An exposed loop phenylalanine, lying just ahead of a β-strand with a free backbone edge, marked the site on the target, a C2 domain-containing protein from Brassicaceae. A 70-residue minibinder was mutated against this site, and each mutant was compared with the best design so far, termed the reference. All structures and binding outcomes were computed predictions, and none came from an experiment.

Target sequence: MSRESLLSAEKPTPRERLGVSSASALGQKGMTTRKLEITAVSAEGLLIGGKPVKKNAFVAFDIAGNYSNRAMRTEVCGDHPVWKENLETEFSLPPEKKEGFMYVRVYCEISGGKDKHVGTARVPIKDFTGEYAPEGFLQCLSYRLWDDYGKRNGIVNFSARIVPVSKPGLRPFWLR

Starting binder sequence: MIRFDIIEEDGRLIINLFEDDDPVMSTSVEKGNTNSLKQFLKFLKPEQRKEVLRRIKPYLEELGIDPEDF

Computed backbone of the complex, before any changes:
């Protein structure tokens, strides 16, 4: 049963008690606010009902609980699930012992304004932080997507970089 | 000058690329998820891609990953 690899059912938190430090958003002892820069690149092998998904797909990046509210998302794609969109958000580092995950969710907009979930990747935050991915590098990342039934459904490709908030945003090297 | 560091960590292989000692990009590969490496290789010149694959081949084989998939 590979459904558990998605872990969409999450423990709410102790971590919500973290952020209320003295200096508003930045004041936690031993923690720093960082900027996460993501380039949402593309997805491959997406199916709905056995049929390839080519149009109207978008991808959303959700770092649960570390930043106060909103998943970052792309616009819907044109003829292929290719976005090459730069997204950014802030979050606190290091996370407590819980580590945490970023959820990368691919949807397809359906007629009538609804979104059909195509698949989700549960990405350990350590995969793009300093422990496994040295700071200063643009991390090329790809993950298997899992649908609502725990079945594999395609792959999502993106890049990630963690930078201090006081520095200007960095660009992926393929945009240079 | 392009240089690669290869690090084994937690059942995965991490590949770090430097240009003139500046960090440029990084990727990882593990059994069951090889697409990050495929994406990374697309940005290398053919000779660089061959060299990376040559160096990581023994590690891929230890991880149960077919080097011919790349």

In the starting model, V24 and S26 of the binder's third strand formed backbone hydrogen bonds with the target strand carrying L138 and C140. Binder N16, F18, P23 and S26 surrounded target F137, while binder E9, D10 and I14 met target Y132. The binder's first helix reached from target S142 to target F173 and W174.

With N16Y, the predicted association with the target seemed to deteriorate. N16, in the binder's second strand, had rested against target F137, and the mutant could not be placed reliably. Tyrosine may have been difficult to accommodate there.

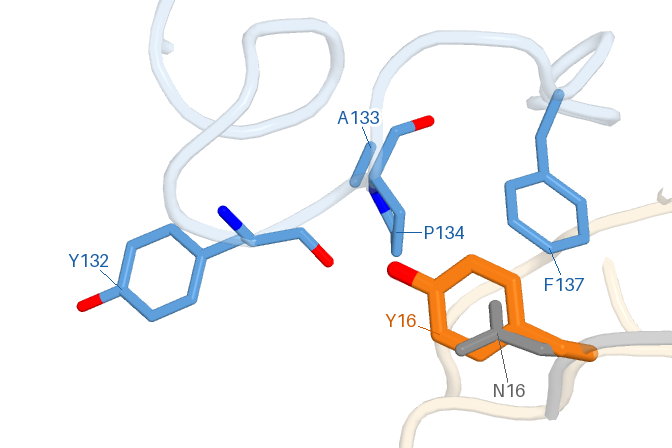
N16Y is shown near target Y132, P134 and F137, with the old side chain gray, the new one orange and target residues blue. Here and below, any dashes link polar atoms that lie close in one sampled model; a bond that most other predictions lack is treated as absent in the text.

Given F18Y, modelled binding stayed about level, and the mutation was not kept. Either ring at this second-strand position contacted target F137, suggesting that the hydroxyl was tolerated. The binder shifted, bringing its R12 against target Y132.

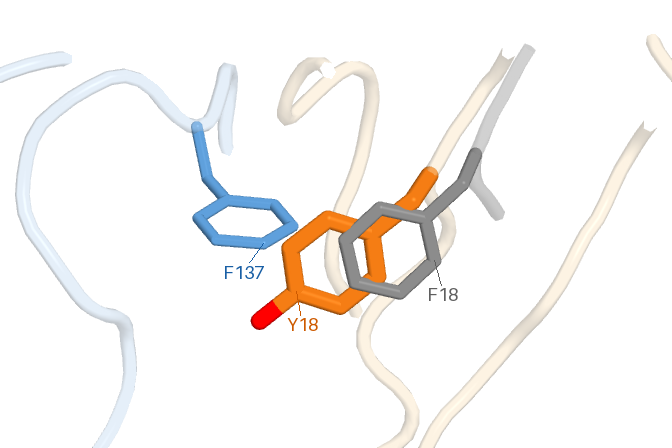
F18Y is shown beside target F137.

The T27Y mutant was compared with the reference, and its predicted binding was judged worse. T27, in the binder's third strand, had hydrogen-bonded to the backbone of target C140. No dependable complex emerged with tyrosine, whose hydroxyl probably lay too far out to replace that bond.

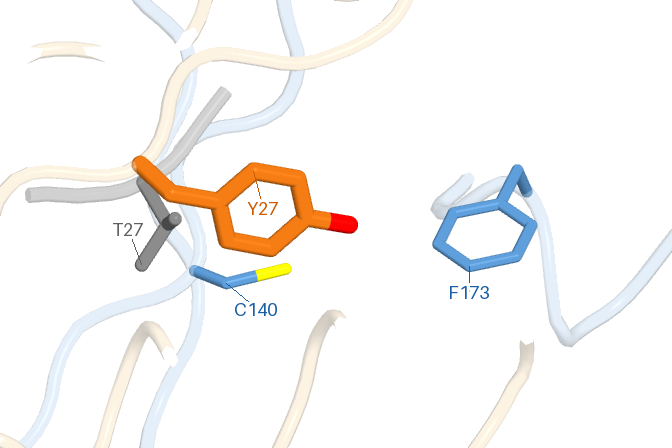
T27Y is shown with target C140 and F173.

For F40I, the computed result was a loss of binding relative to the reference. F40, in the binder's first helix, had covered target C140, and the mutant's placement was uncertain. The shorter, β-branched isoleucine may have been unable to fill the space left by the ring.

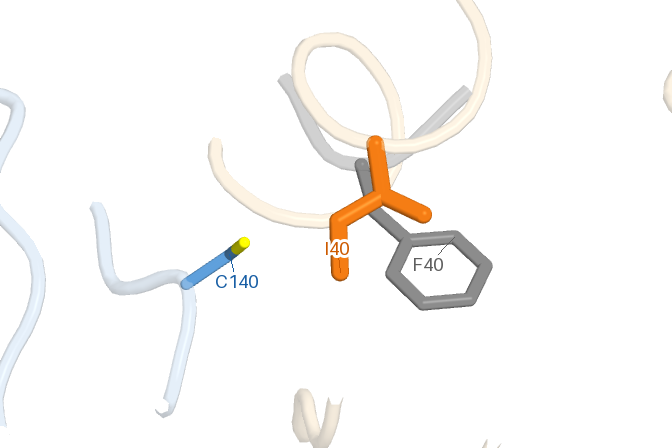
F40I is shown beside target C140.

V24M probably made no real difference to predicted affinity and was set aside. This third-strand position kept its contact with target F173 and its hydrogen bond to target L138, which involved only backbone atoms. In the shifted complex, binder M25 reached target W174 and binder Q39 reached target C140, without evident benefit.

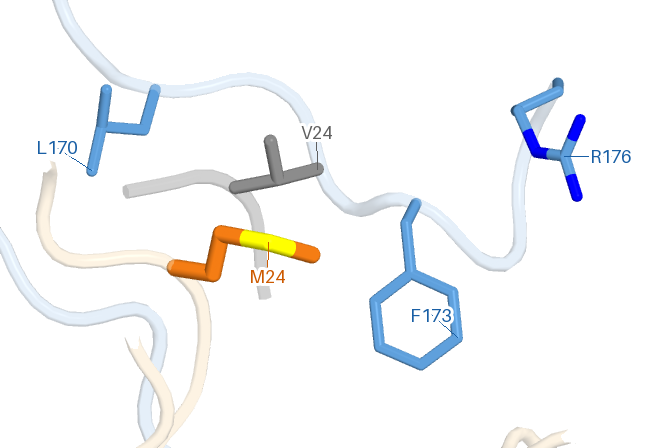
V24M is shown with target L170, F173 and R176.

Swapping in N16Q left a weaker predicted binder. Glutamine retained the amide that had lain against target F137, but no convincing arrangement was found. The added methylene may have pushed that polar group into an unfavorable position.

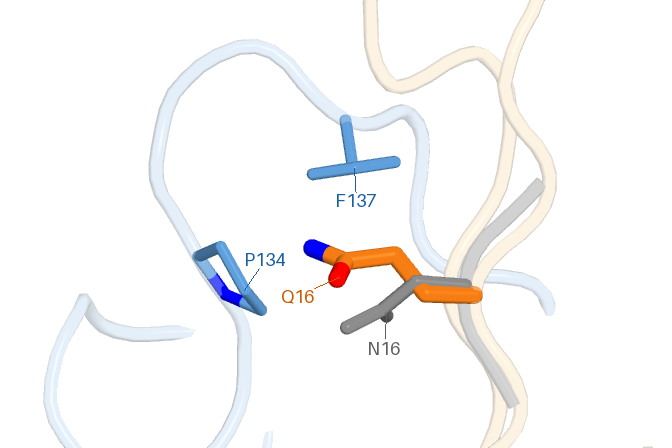
N16Q is shown with target P134 and F137.

With S26Y, N35F and F43L together, the modelled association appeared to weaken. Binder S26 had paired with the target strand beside F137. In the binder helix, N35 had contacted target S142 and I155, and F43 had met target F173 and W174. The mutant had no well-defined position on the target. Crowding by the tyrosine was plausible, but no single mutation could be blamed.

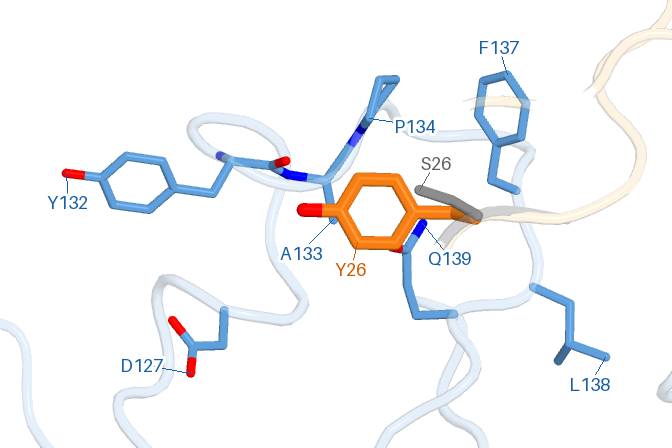
S26Y is shown with target Y132, P134, F137, L138 and Q139.

Given N16F, F18Y and S26A, predicted binding rose, and this mutant became the reference. The binder moved, and its F16 lay against target P134 as well as F137, a pairing that suits a nonpolar aromatic ring. Binder Y18 and A26 still touched target F137, and A26 preserved the backbone bonds to target L138 and C140. F18Y alone had been neutral, which pointed toward the other mutations, although neither was isolated.

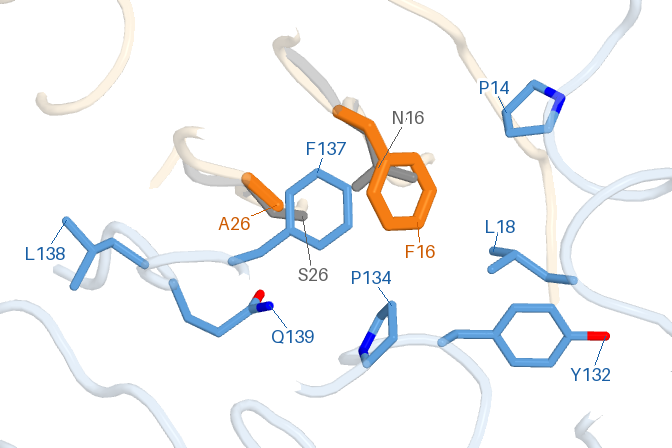
S26A and N16F are shown with target Y132, P134, F137, L138 and Q139.

Set against the new reference, the K42N mutant was judged about equivalent in predicted binding and was not retained. K42, in the binder helix, had formed a salt bridge with target E44 in the reference, whereas asparagine found no lasting partner. Binder Q39 also left target N157 as the complex shifted. The salt bridge apparently contributed little, as is common for ion pairs near solvent.

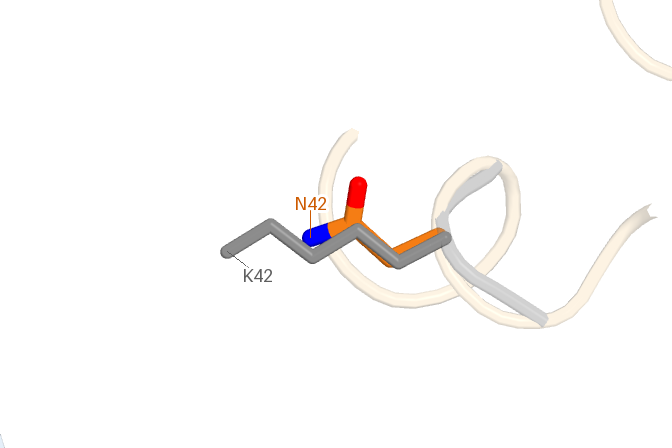
K42N is shown with no target residue close enough to be drawn.

For Q39M, the computed result was a large gain in binding, and the mutation was carried forward. Q39, in the binder helix, had touched target N157. In the adjusted complex, methionine lay against target C140, L141, S142, N157 and F158. Its flexible, nonpolar side chain probably fitted across these strands without the cost of burying an amide.

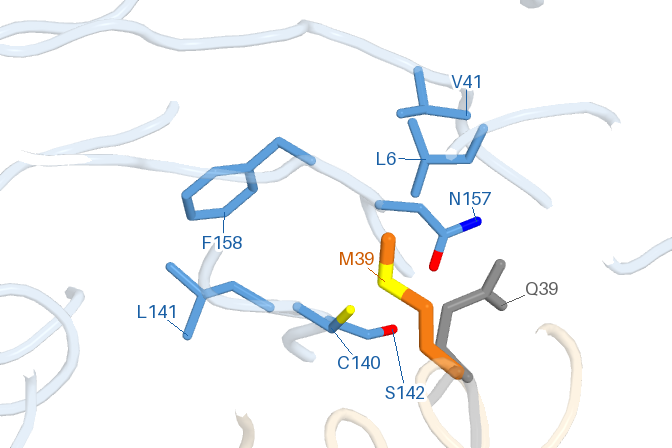
Q39M is shown with target C140, L141, S142, N157 and F158.

A26L most likely brought a large loss in predicted affinity. Leucine kept alanine's backbone bonds and its contact with target F137, and also reached target Q139. However, the binder shifted, losing the salt bridge from its R12 to target D127 and the hydrogen bond from its S36 to the backbone of target S142. Bulk at this central position seemed to disturb contacts on both sides.

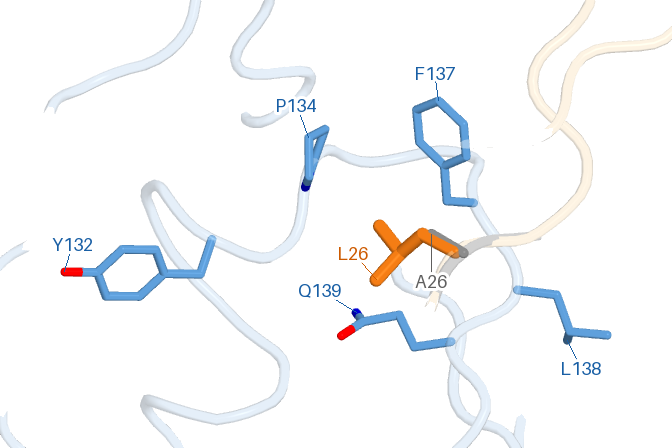
A26L is shown with target Y132, P134, F137, L138 and Q139.

Introducing F40L left a much weaker predicted binder, with no trustworthy placement on the target. Like isoleucine, leucine did not substitute for the ring over target C140. Hydrophobicity alone therefore appeared insufficient, and the reach or flat shape of phenylalanine probably mattered.

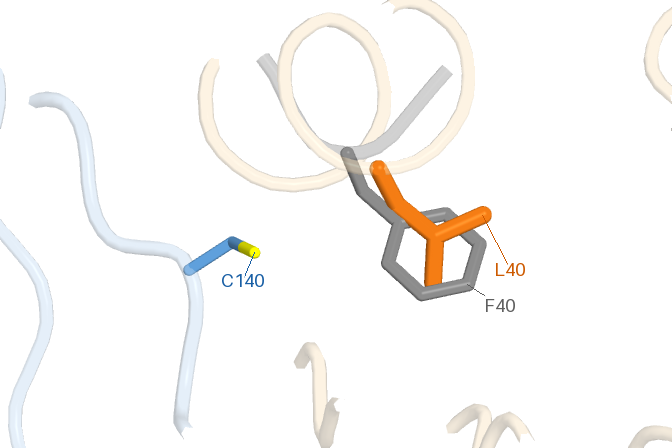
F40L is shown beside target C140.

With L17M, the modelled association seemed to improve, and the mutant became the reference. Both leucine and methionine at this second-strand position only grazed target F137, so direct contacts did not explain the result. The binder resettled, with its M25 and F43 gaining contact with target F173 and its F43 leaving target C140. An indirect effect through the binder's own packing was possible.

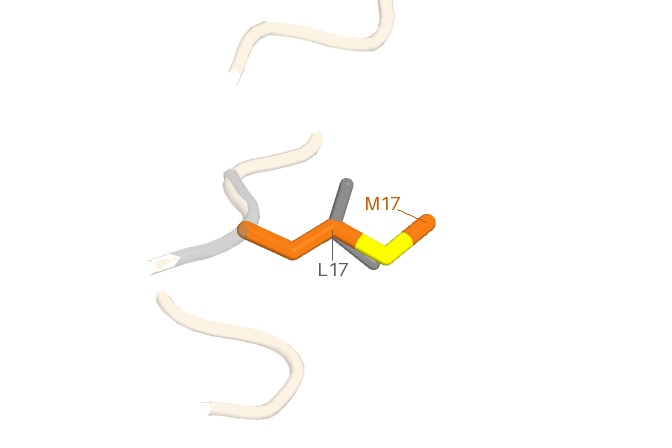
L17M is shown with no target residue near enough to appear.

Given I7P, I14S and F16M, predicted binding dropped sharply, and the complex could not be modelled with confidence. Binder I7 and I14, in the first and second strands, had both touched target Y132, while binder F16 had covered target P134 and F137. Proline may have disrupted its strand, serine offered less nonpolar surface, and methionine lacked the ring, but these effects could not be separated.

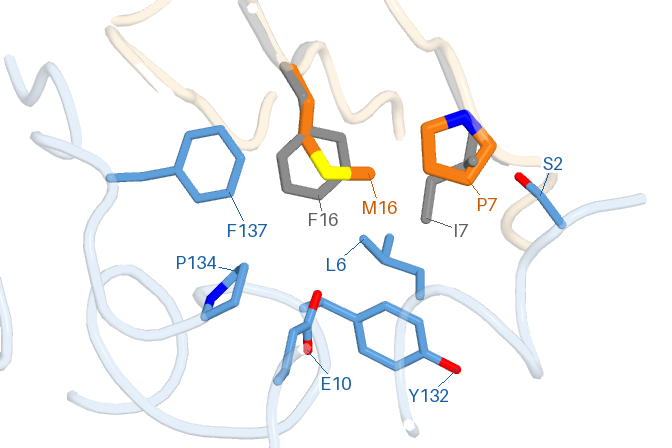
F16M and I7P are shown with target Y132, P134 and F137.

The I14M mutant was weighed against the reference and judged similar in computed binding, so isoleucine stayed. Methionine maintained the contact with target Y132, suggesting some latitude in nonpolar shape. Binder I7 lost its contact with that ring, and binder E9 came near the like-charged target E131, with no clear net cost.

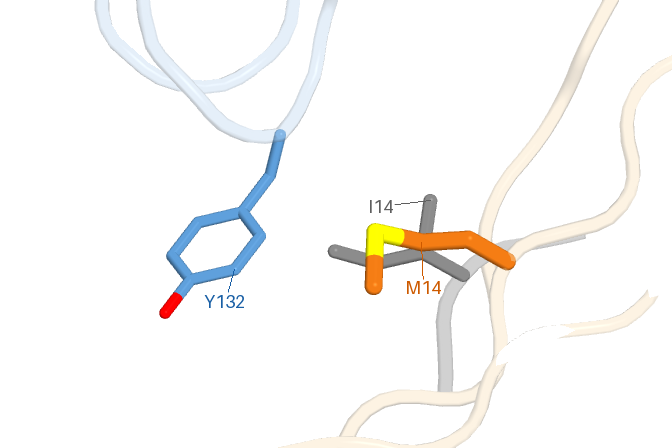
I14M is shown beside target Y132.

For F16Y, the predicted result was a large loss of binding relative to the reference. Binder F16 had fitted against target P134 and F137, yet one added hydroxyl left no reliable bound arrangement. Together with N16Y and N16Q, this suggested a confined, nonpolar space that tolerated the short asparagine but not a polar group reaching farther in.

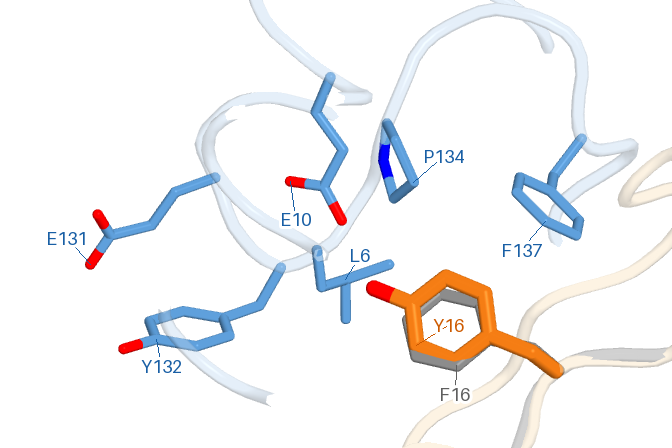
F16Y is shown with target E131, Y132, P134 and F137.

The best design overall carried N16F, L17M, F18Y, S26A and Q39M. It was predicted to bind far better than the starting design, and its interface was modelled with confidence.

Final binder sequence: MIRFDIIEEDGRLIIFMYEDDDPVMATSVEKGNTNSLKMFLKFLKPEQRKEVLRRIKPYLEELGIDPEDF

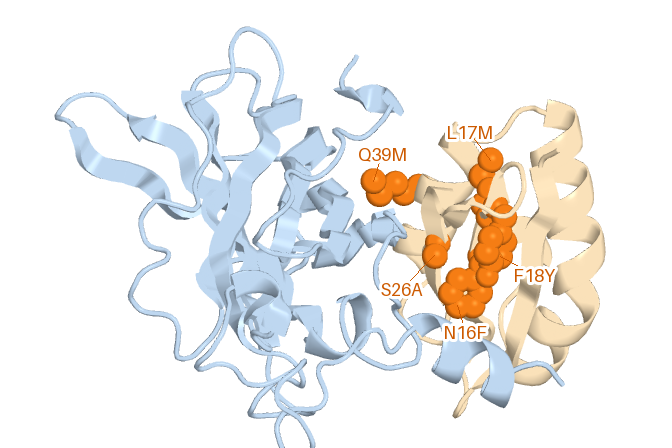
The final complex is shown with the target pale blue, the binder pale orange and the side chains that differed from the start as orange spheres.

Overall, the predictions favored a binder strand paired with target L138 and C140 through the backbone at positions 24 and 26, with a small side chain at 26 and a hydrogen-bonding threonine at 27. Around target P134 and F137, they favored a design with phenylalanine at binder position 16 and accepted either phenylalanine or tyrosine at 18. Nonpolar residues at binder positions 7 and 14 covered target Y132, and binder R12 paired with target D127. In the binder helix, methionine at 39 gave the largest predicted gain and phenylalanine was preferred at 40, while F43 met target F173 and W174. Methionine at binder position 17 appeared to help indirectly. The predictions disfavored longer polar-tipped side chains at binder position 16, bulk at 26, tyrosine at 27 and branched aliphatic replacements for the ring at 40.